The starting design is a 63-residue minibinder that lies against a helical, largely hydrophobic surface of its target, a GntR family transcriptional regulator from Clostridium pasteurianum. All structures and effects on binding described here are computer predictions, not measurements.

Target sequence: MLSFMIFDKSIPIYIQISEYIKSNIINGKLKSGEKLPSIRKLANELRVNINTVSRAYYELKLDEIIYVERKGLGYFVTSNNYIINKLKLDSLEKITEIFINNIINLRFSNDEIIYMVKQRMINNNSTIH

Starting binder: GLSEMSLKQLLEAVKDMSYDEAVKLTEEWVDAKLRANGVYSPEKREAAVEAVLLNVDFLFKNR

Predicted complex (target, then binder):
Amino acid sequence: MLSFMIFDKSIPIYIQISEYIKSNIINGKLKSGEKLPSIRKLANELRVNINTVSRAYYELKLDEIIYVERKGLGYFVTSNNYIINKLKLDSLEKITEIFINNIINLRFSNDEIIYMVKQRMINNNSTIH
Amino acid sequence: GLSEMSLKQLLEAVKDMSYDEAVKLTEEWVDAKLRANGVYSPEKREAAVEAVLLNVDFLFKNR
């Protein structure tokens, strides 16, 4: 699942690994309670330094997105739905902030704005009660 | 003022409100933000309000 990534050289690799893991939790490809690859296995598969993967896992652990099982059984995706929903909200906040900044800076035509509003109204009908 | 409030701060402020109160504050926040940046387009206002309301809707669904 996580064995193939194409890295952007302008961004630290450990950030890209941590963001990729969060993205897969958000989209459901990494399920609640699922075991992640060991640091050494993932570093070997991605052809990156072990310390880079260790740094990514450490950051995810600090945010309680993943946890370590006792007796070295490995790293696991959190089962705490509050944390998973916060990841989703944080992602949505970032996208929304970029969108508002683009509206302010006149990067979108009126037709593009109208299209975006229509798409959000469709999504709103699927999420609000 | 209200225009200096971040989106994250707005979402923290609305999380314990009624939905109607959250919508009203969202509209006020968007209006303040756009006016502070010289934006007066009704279409851009509507798009910004709807975008923020997706965040509010998600927050309220999961509280």
């Amino acid at each position: 699942m996580l064995s193939f990534m194409i890295f952007d050289k302008s961004i630290p690799i450990y950030i890209q690994i941590s963001e990729y893991i969060k993205s897969n939790i958000i989209n459901g490809k990494l399920k609640s309670g699922e075991k992640l690859p060991s640091i050494r296995k993932l570093a070997n598969e991605l052809r990156v330094n072990i310390n880079t993967v260790s740094r990514a896992y450490y950051e995810l652990k600090l945010d309680e997105i993943i946890y370590v099982e006792r007796k070295g059984l490995g790293y696991f995706v959190t089962s705490n739905n509050y944390i998973i929903n916060k990841l989703k909200l944080d992602s949505l906040e970032k996208i929304t902030e970029i969108f508002i900044n683009n509206i302010i800076n006149l990067r979108f035509s009126n037709d593009e704005i109208i299209y975006m509003v229509k798409q959000r109204m469709i999504n709103n009908n699927s999420t609000i009660h | 003022g209200l225009s200096e409030m971040s989106l994250k701060q707005l979402l923290e402020a609305v999380k314990d409100m009624s939905y109607d109160e959250a919508v009203k504050l969202t509209e006020e926040w968007v209006d303040a933000k756009l006016r502070a940046n010289g934006v007066y387009s009704p279409e851009k206002r509507e798009a910004a309000v709807e975008a923020v309301l997706l965040n509010v809707d998600f927050l309220f669904k999961n509280r």

The binder's third helix supplies most of the interface, running from Lys44, on target Ile103 and Ile113, to Phe58 and Asn62, near target Asn85. Between them, Asn55 packs on target Leu92 and hydrogen-bonds to Thr96 and the Glu93 backbone. The first helix meets target Glu93 and Thr96, and the second covers Ile100 and Ile104. Throughout, residues numbered above 63 belong to the target. Each round mutates the best binder so far, called the parent, and is compared with it.

How does changing glutamate 46 to glycine and asparagine 55 to glycine alter recognition of the target? Predicted recognition worsens, and the binder has no reliable placement. Glu46 has no lasting contact to lose, but Asn55 has its packing on target Leu92 and two hydrogen bonds. Glycine offers no side chain to replace these, and two glycines may also loosen the helix.

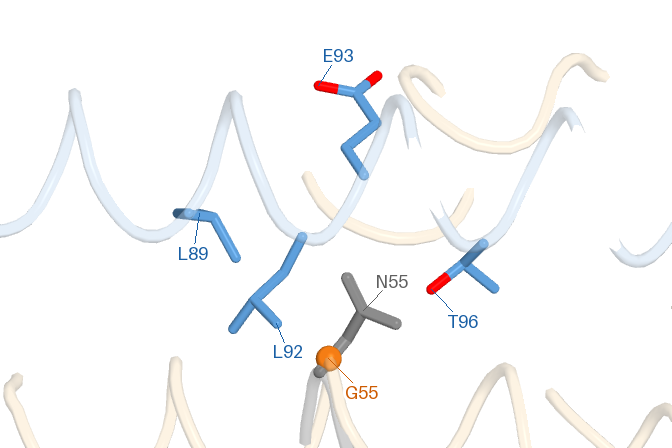
Asparagine 55 to glycine near target Leu92, Glu93 and Thr96, with old side chains gray, new ones orange and target residues blue. Here and below, any dashes link polar atoms that lie close in one sampled model; the text goes by what most predictions agree on, which may be fewer bonds.

Gain, loss or no change from leucine 7 to lysine with asparagine 55 to phenylalanine? A predicted loss, with no dependable pose. In the parent, both residues touch target Glu93 and Thr96. Lysine puts a charge where leucine packs, and phenylalanine's bulky ring cannot reproduce asparagine's hydrogen bonds, so either could be responsible.

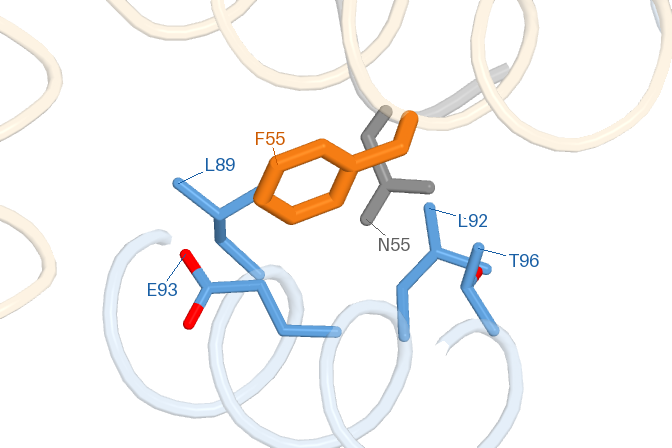
Asparagine 55 to phenylalanine, overlaid on the parent's pose beside target Leu92, Glu93 and Thr96.

True or false: leucine 7 to isoleucine with leucine 11 to methionine would favor binding? True, as modelled, and this becomes the parent. Ile7 keeps the packing on target Glu93 and Thr96 and adds Glu97, including a backbone hydrogen bond. Met11 still rests on Glu93, while binder Phe58 gains target Leu92. These conservative swaps may let the binder settle more closely.

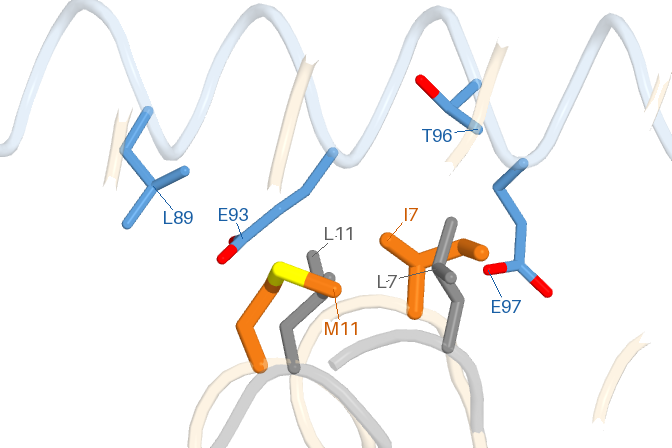
Leucine 7 to isoleucine and leucine 11 to methionine, with target Leu89, Glu93, Thr96 and Glu97.

How is binding affected by lysine 8 to tyrosine and lysine 33 to tryptophan? Very negatively, in a prediction that leaves the pose uncertain. The parent's Lys8, though near the like charge of target Lys86, forms a salt bridge with Asp90 and packs on Glu93. Lys33 lies against target Ile104. Tyrosine cannot keep the salt bridge, and either ring may fit poorly where a flexible chain sits.

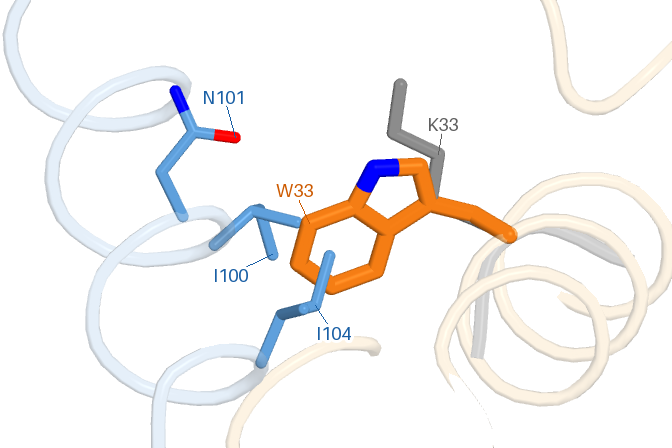
Lysine 33 to tryptophan, superposed on the parent's pose near target Ile100, Asn101 and Ile104.

Does combining lysine 8 to arginine, alanine 48 to glycine, asparagine 55 to leucine and asparagine 62 to tryptophan weaken binding? Yes, predicted binding falls sharply and no clear pose emerges. Arginine retains the charge, but the side chains that hydrogen-bond to target Glu93, Thr96 and Asn85 are replaced by hydrophobic ones. Glycine also removes Ala48's light touch on target Phe99, Ile100 and Ile103. No single cause can be separated.

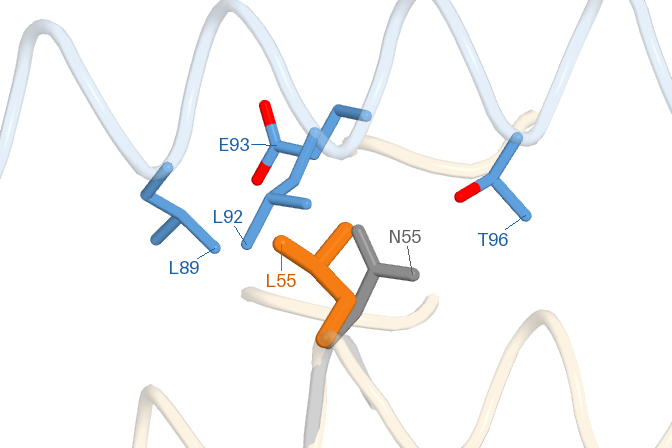
Asparagine 55 to leucine, placed in the parent's pose with target Leu89, Leu92, Glu93 and Thr96.

What is the effect of isoleucine 7 to lysine, lysine 8 to glutamine, glutamate 43 to glutamine and alanine 47 to leucine? Strongly negative, by prediction, with the binder's position unresolved. Position 7 trades hydrophobic packing for a charge, and position 8 loses the charge that pairs with target Asp90. Glu43 only grazes target Ile114, but Ala47 sits against Phe99, where leucine may be too large.

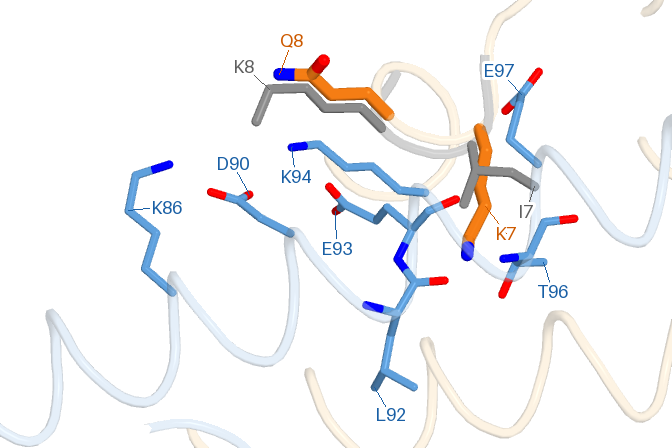
Isoleucine 7 to lysine and lysine 8 to glutamine, overlaid on the parent's pose near target Asp90, Glu93, Thr96 and Glu97.

How do glutamate 50 to glutamine and leucine 54 to histidine alter recognition? Predicted recognition improves, and both mutations are carried forward. Neither old residue holds a stable contact, Gln50 makes none either, and His54 merely brushes target Leu92. The contacts do not explain this gain.

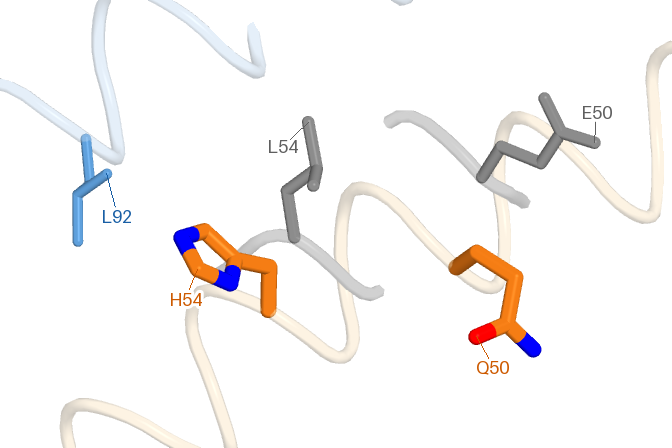
Leucine 54 to histidine and glutamate 50 to glutamine, with target Leu92.

Gain, loss or no change from isoleucine 7 to glutamine with phenylalanine 58 to threonine? A large computed loss, without a trustworthy pose. Ile7 packs along target Glu93, Thr96 and Glu97, while Phe58 spreads over Asn85, Lys88, Leu89 and Leu92. Making both polar, and one much smaller, probably strips hydrophobic cover from two helices at once.

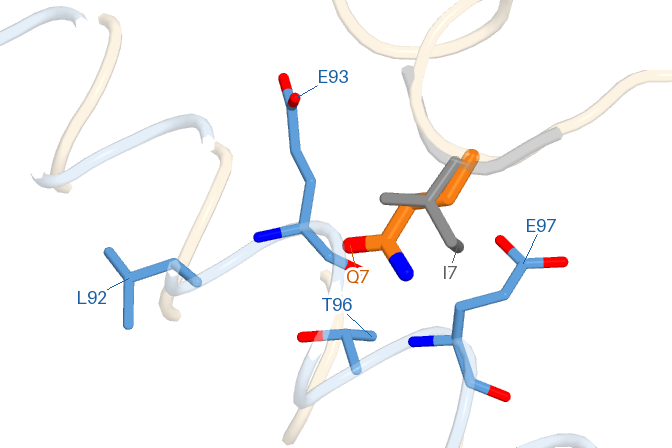
Isoleucine 7 to glutamine, superposed on the parent's pose beside target Glu93, Thr96 and Glu97.

True or false: tyrosine 40 to histidine with lysine 44 to glutamine would favor binding? False; the pair is predicted to disfavor it. The binder's loop residue Tyr40 packs on target His129, a contact the smaller histidine does not maintain. Gln44 packs on target Ile103 just as lysine does. The loop contact is the visible loss, though the missing charge may matter too.

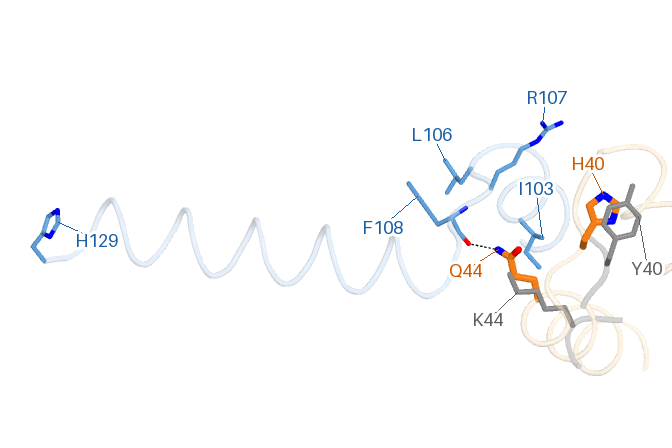
Lysine 44 to glutamine and tyrosine 40 to histidine, with target Ile103, Arg107 and His129.

How is binding affected by asparagine 37 to arginine and asparagine 55 to valine? The modelled effect is heavily negative, and no firm placement is found. Asn37 rests on target Ile104, a hydrophobic partner that may suit a long, charged side chain poorly. Valine is close to Asn55 in size but has no polar group to offer target Thr96 or the Glu93 backbone.

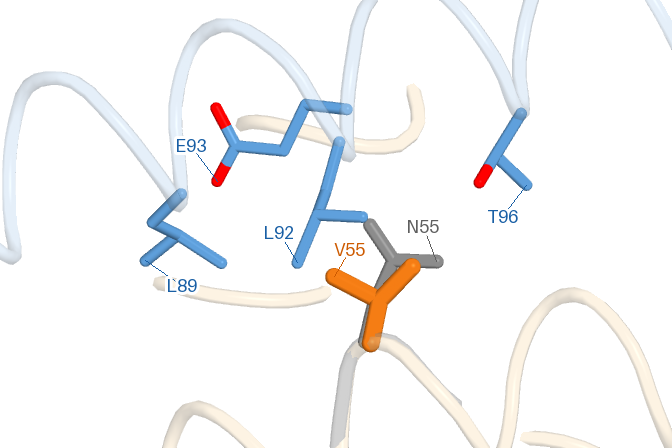
Asparagine 55 to valine, shown in the parent's pose with target Leu92, Glu93 and Thr96.

Does lysine 44 to glutamine with valine 52 to isoleucine weaken binding? Yes, it is expected to weaken greatly, and the pose becomes unreliable. Lys44 packs on target Ile103, and Val52 lightly touches Thr96 and Ile100. Since Gln44 keeps that packing when paired with His40, suspicion falls on Ile52, whose extra carbon may crowd the interface or the binder's core. Neither mutation is tested alone.

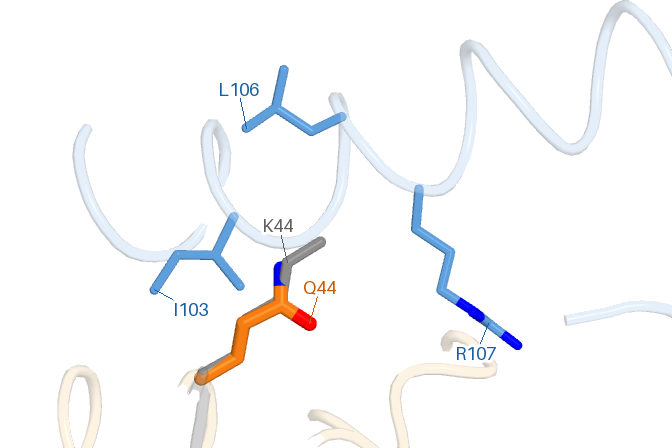
Lysine 44 to glutamine, overlaid on the parent's pose near target Ile103, Leu106 and Arg107.

What, is the effect of isoleucine 7 to leucine, glutamate 43 to threonine, glutamate 46 to methionine and alanine 48 to leucine? Positive, as predicted, and all four enter the parent. Where the glutamates have no stable contact, Thr43 packs on target Asn110 and Ile113, and Met46 on Val117. Leu48 turns alanine's glancing touch into packing on Ile100, Ile103 and Ile104. Leu7 keeps isoleucine's packing partners without the hydrogen bond to Glu97.

Elsewhere, binder Ala51 reaches target Arg120 and His54 hydrogen-bonds to Asn124, although Lys8 stops packing on Glu93. Broader coverage of the target's hydrophobic face is the likely benefit.

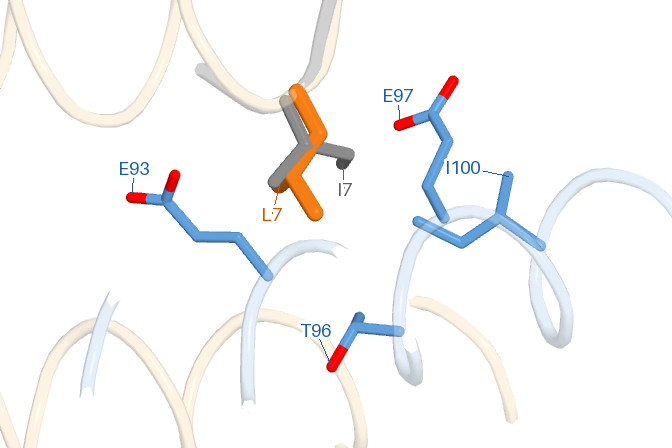
Isoleucine 7 to leucine, with the earlier binder laid onto the new pose beside target Glu93, Thr96, Glu97 and Ile100.

How do methionine 11 to leucine and threonine 43 to glutamate alter recognition? Predicted recognition worsens. Leu11 packs on target Glu93 as methionine does. Glu43 keeps threonine's partners, adds Ile114 and hydrogen-bonds to Asn110, while Lys44 gains a hydrogen bond to the Ile103 backbone and Ala51 loses Arg120. Extra contacts need not help: holding a charge against two isoleucines may cost more than they return.

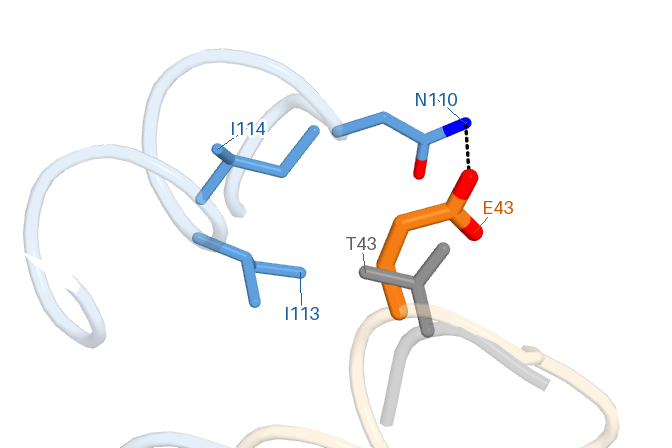
Threonine 43 to glutamate, with target Asn110, Ile113 and Ile114.

Gain, loss or no change from phenylalanine 58 to methionine with asparagine 62 to tyrosine? A predicted gain, giving a new parent. Met58 keeps only target Leu92 among phenylalanine's partners, but Tyr62 extends beyond asparagine's contact with Asn85 to cover Lys88 and Leu89. The aromatic ring effectively moves one helical turn along, and the two residues may share this surface better. At target Glu93, Lys8 gains packing and a backbone hydrogen bond as Asn55 loses its own bond there.

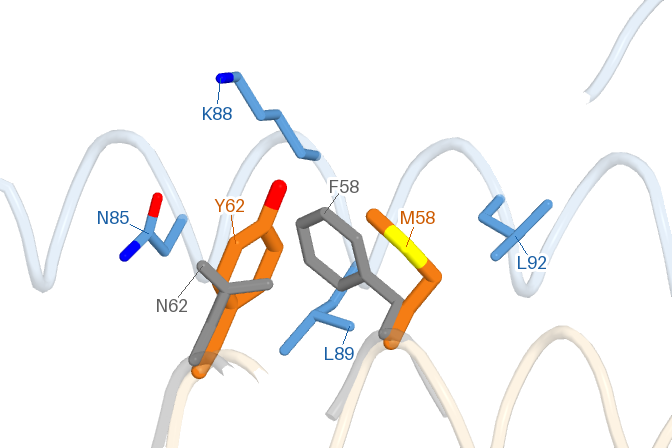
Phenylalanine 58 to methionine and asparagine 62 to tyrosine, with target Asn85, Lys88, Leu89 and Leu92.

True or false: lysine 8 to glutamine, alanine 47 to glycine, histidine 54 to alanine and leucine 59 to alanine together would favor binding? False; they are predicted to disfavor it strongly. Gln8 still packs on target Glu93 but loses the backbone hydrogen bond. Gly47, Ala54 and Ala59 barely reach Phe99, Leu92 and Leu89, respectively, and the bond to Asn124 disappears. Leu48 also loses Ile104, and Ala51 loses Arg120. Asn55 regains its Glu93 bond and Met58 picks up Leu89, apparently too little to offset the thinner packing.

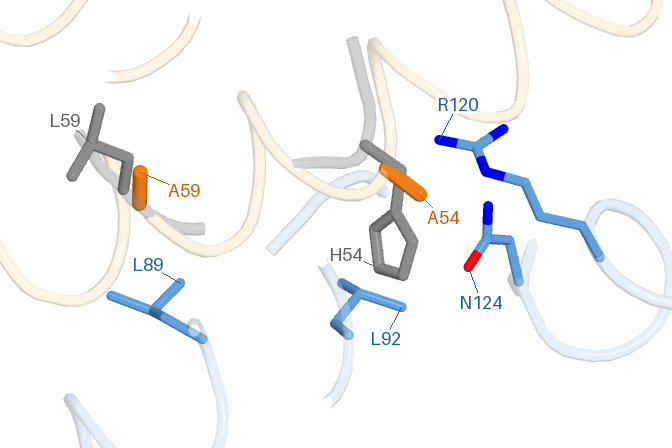
Histidine 54 to alanine and leucine 59 to alanine, with target Leu89, Leu92, Arg120 and Asn124.

How is binding affected by leucine 7 to isoleucine, leucine 34 to isoleucine, asparagine 37 to serine and asparagine 55 to glutamate? Very negatively, as computed, with no convincing pose. Isoleucine works at position 7 in earlier parents, making it a less likely cause. Leu34 skims target Ile104 and Asn37 packs on it, which serine may be too short to do. Glu55 would put a negative charge against Leu92 and Thr96, close to the acidic Glu93.

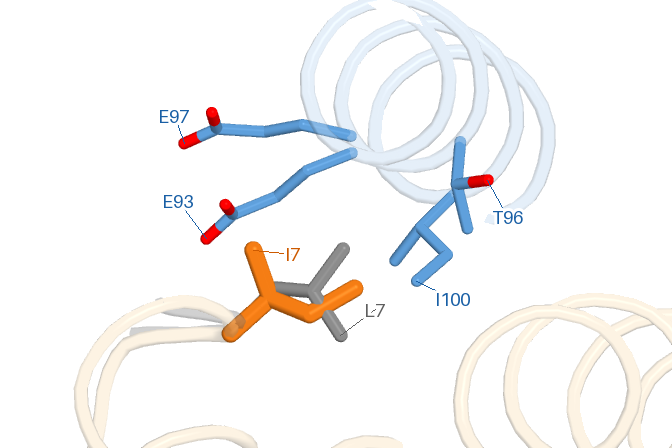
Leucine 7 to isoleucine, placed in the parent's pose near target Glu93, Thr96, Glu97 and Ile100.

Does combining lysine 8 to serine, asparagine 55 to threonine, methionine 58 to tyrosine and tyrosine 62 to asparagine weaken binding? Yes, by a wide predicted margin, and the binder has no settled position. Serine shortens the side chain lying on target Glu93. Threonine is polar but may lack asparagine's reach toward Thr96. Tyr58 replaces the flexible contact with Leu92, and Asn62 gives up the ring covering Asn85, Lys88 and Leu89. Any of these could contribute.

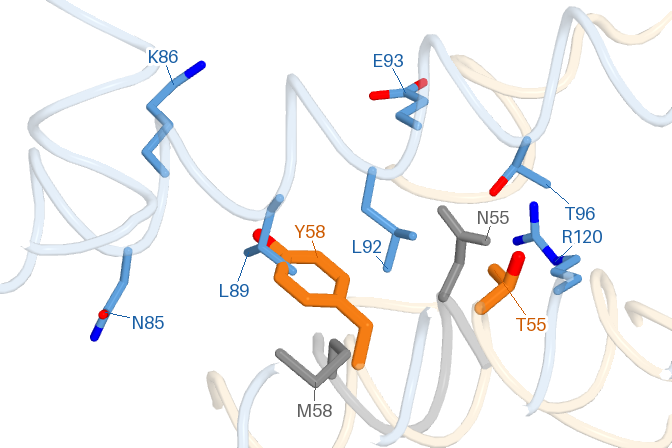
Asparagine 55 to threonine and methionine 58 to tyrosine, overlaid on the parent's pose with target Asn85, Leu89, Leu92 and Thr96.

The best design overall is the parent that introduces Met58 and Tyr62. It also carries Met11, Thr43, Met46, Leu48, Gln50 and His54, with position 7 back at leucine. It is predicted to bind far better than the start, through a confidently modelled interface.

Final binder: GLSEMSLKQLMEAVKDMSYDEAVKLTEEWVDAKLRANGVYSPTKRMALVQAVLHNVDMLFKYR

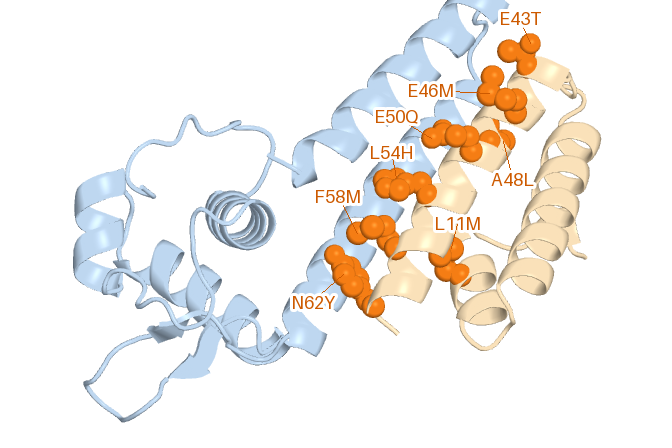
The final complex, with the target pale blue, the binder pale orange and side chains that differ from the start as orange spheres.

Against this target, the predictions favor a third helix that covers a long hydrophobic face. That means uncharged Thr43 at target Ile113, Met46 on Val117, Leu48 across Ile100, Ile103 and Ile104, and small alanines at 47 and 51 against Phe99. Farther along, they favor Met58 on target Leu92, Leu59 on Leu89 and an aromatic Tyr62 over Asn85, Lys88 and Leu89. The other helices contribute leucine or isoleucine at 7, Lys8 on target Glu93, and Trp29 and Asn37 on Ile100 and Ile104.

Two polar side chains accompany this packing: His54, bonded to target Asn124, and Asn55, bonded to Thr96. Every variant replacing Asn55 or Lys8 fares worse, though always alongside other mutations. The predictions likewise discourage polar or charged residues at 7, glutamate at 43, glycines in the third helix and trimming the side chains that cover the target's leucines.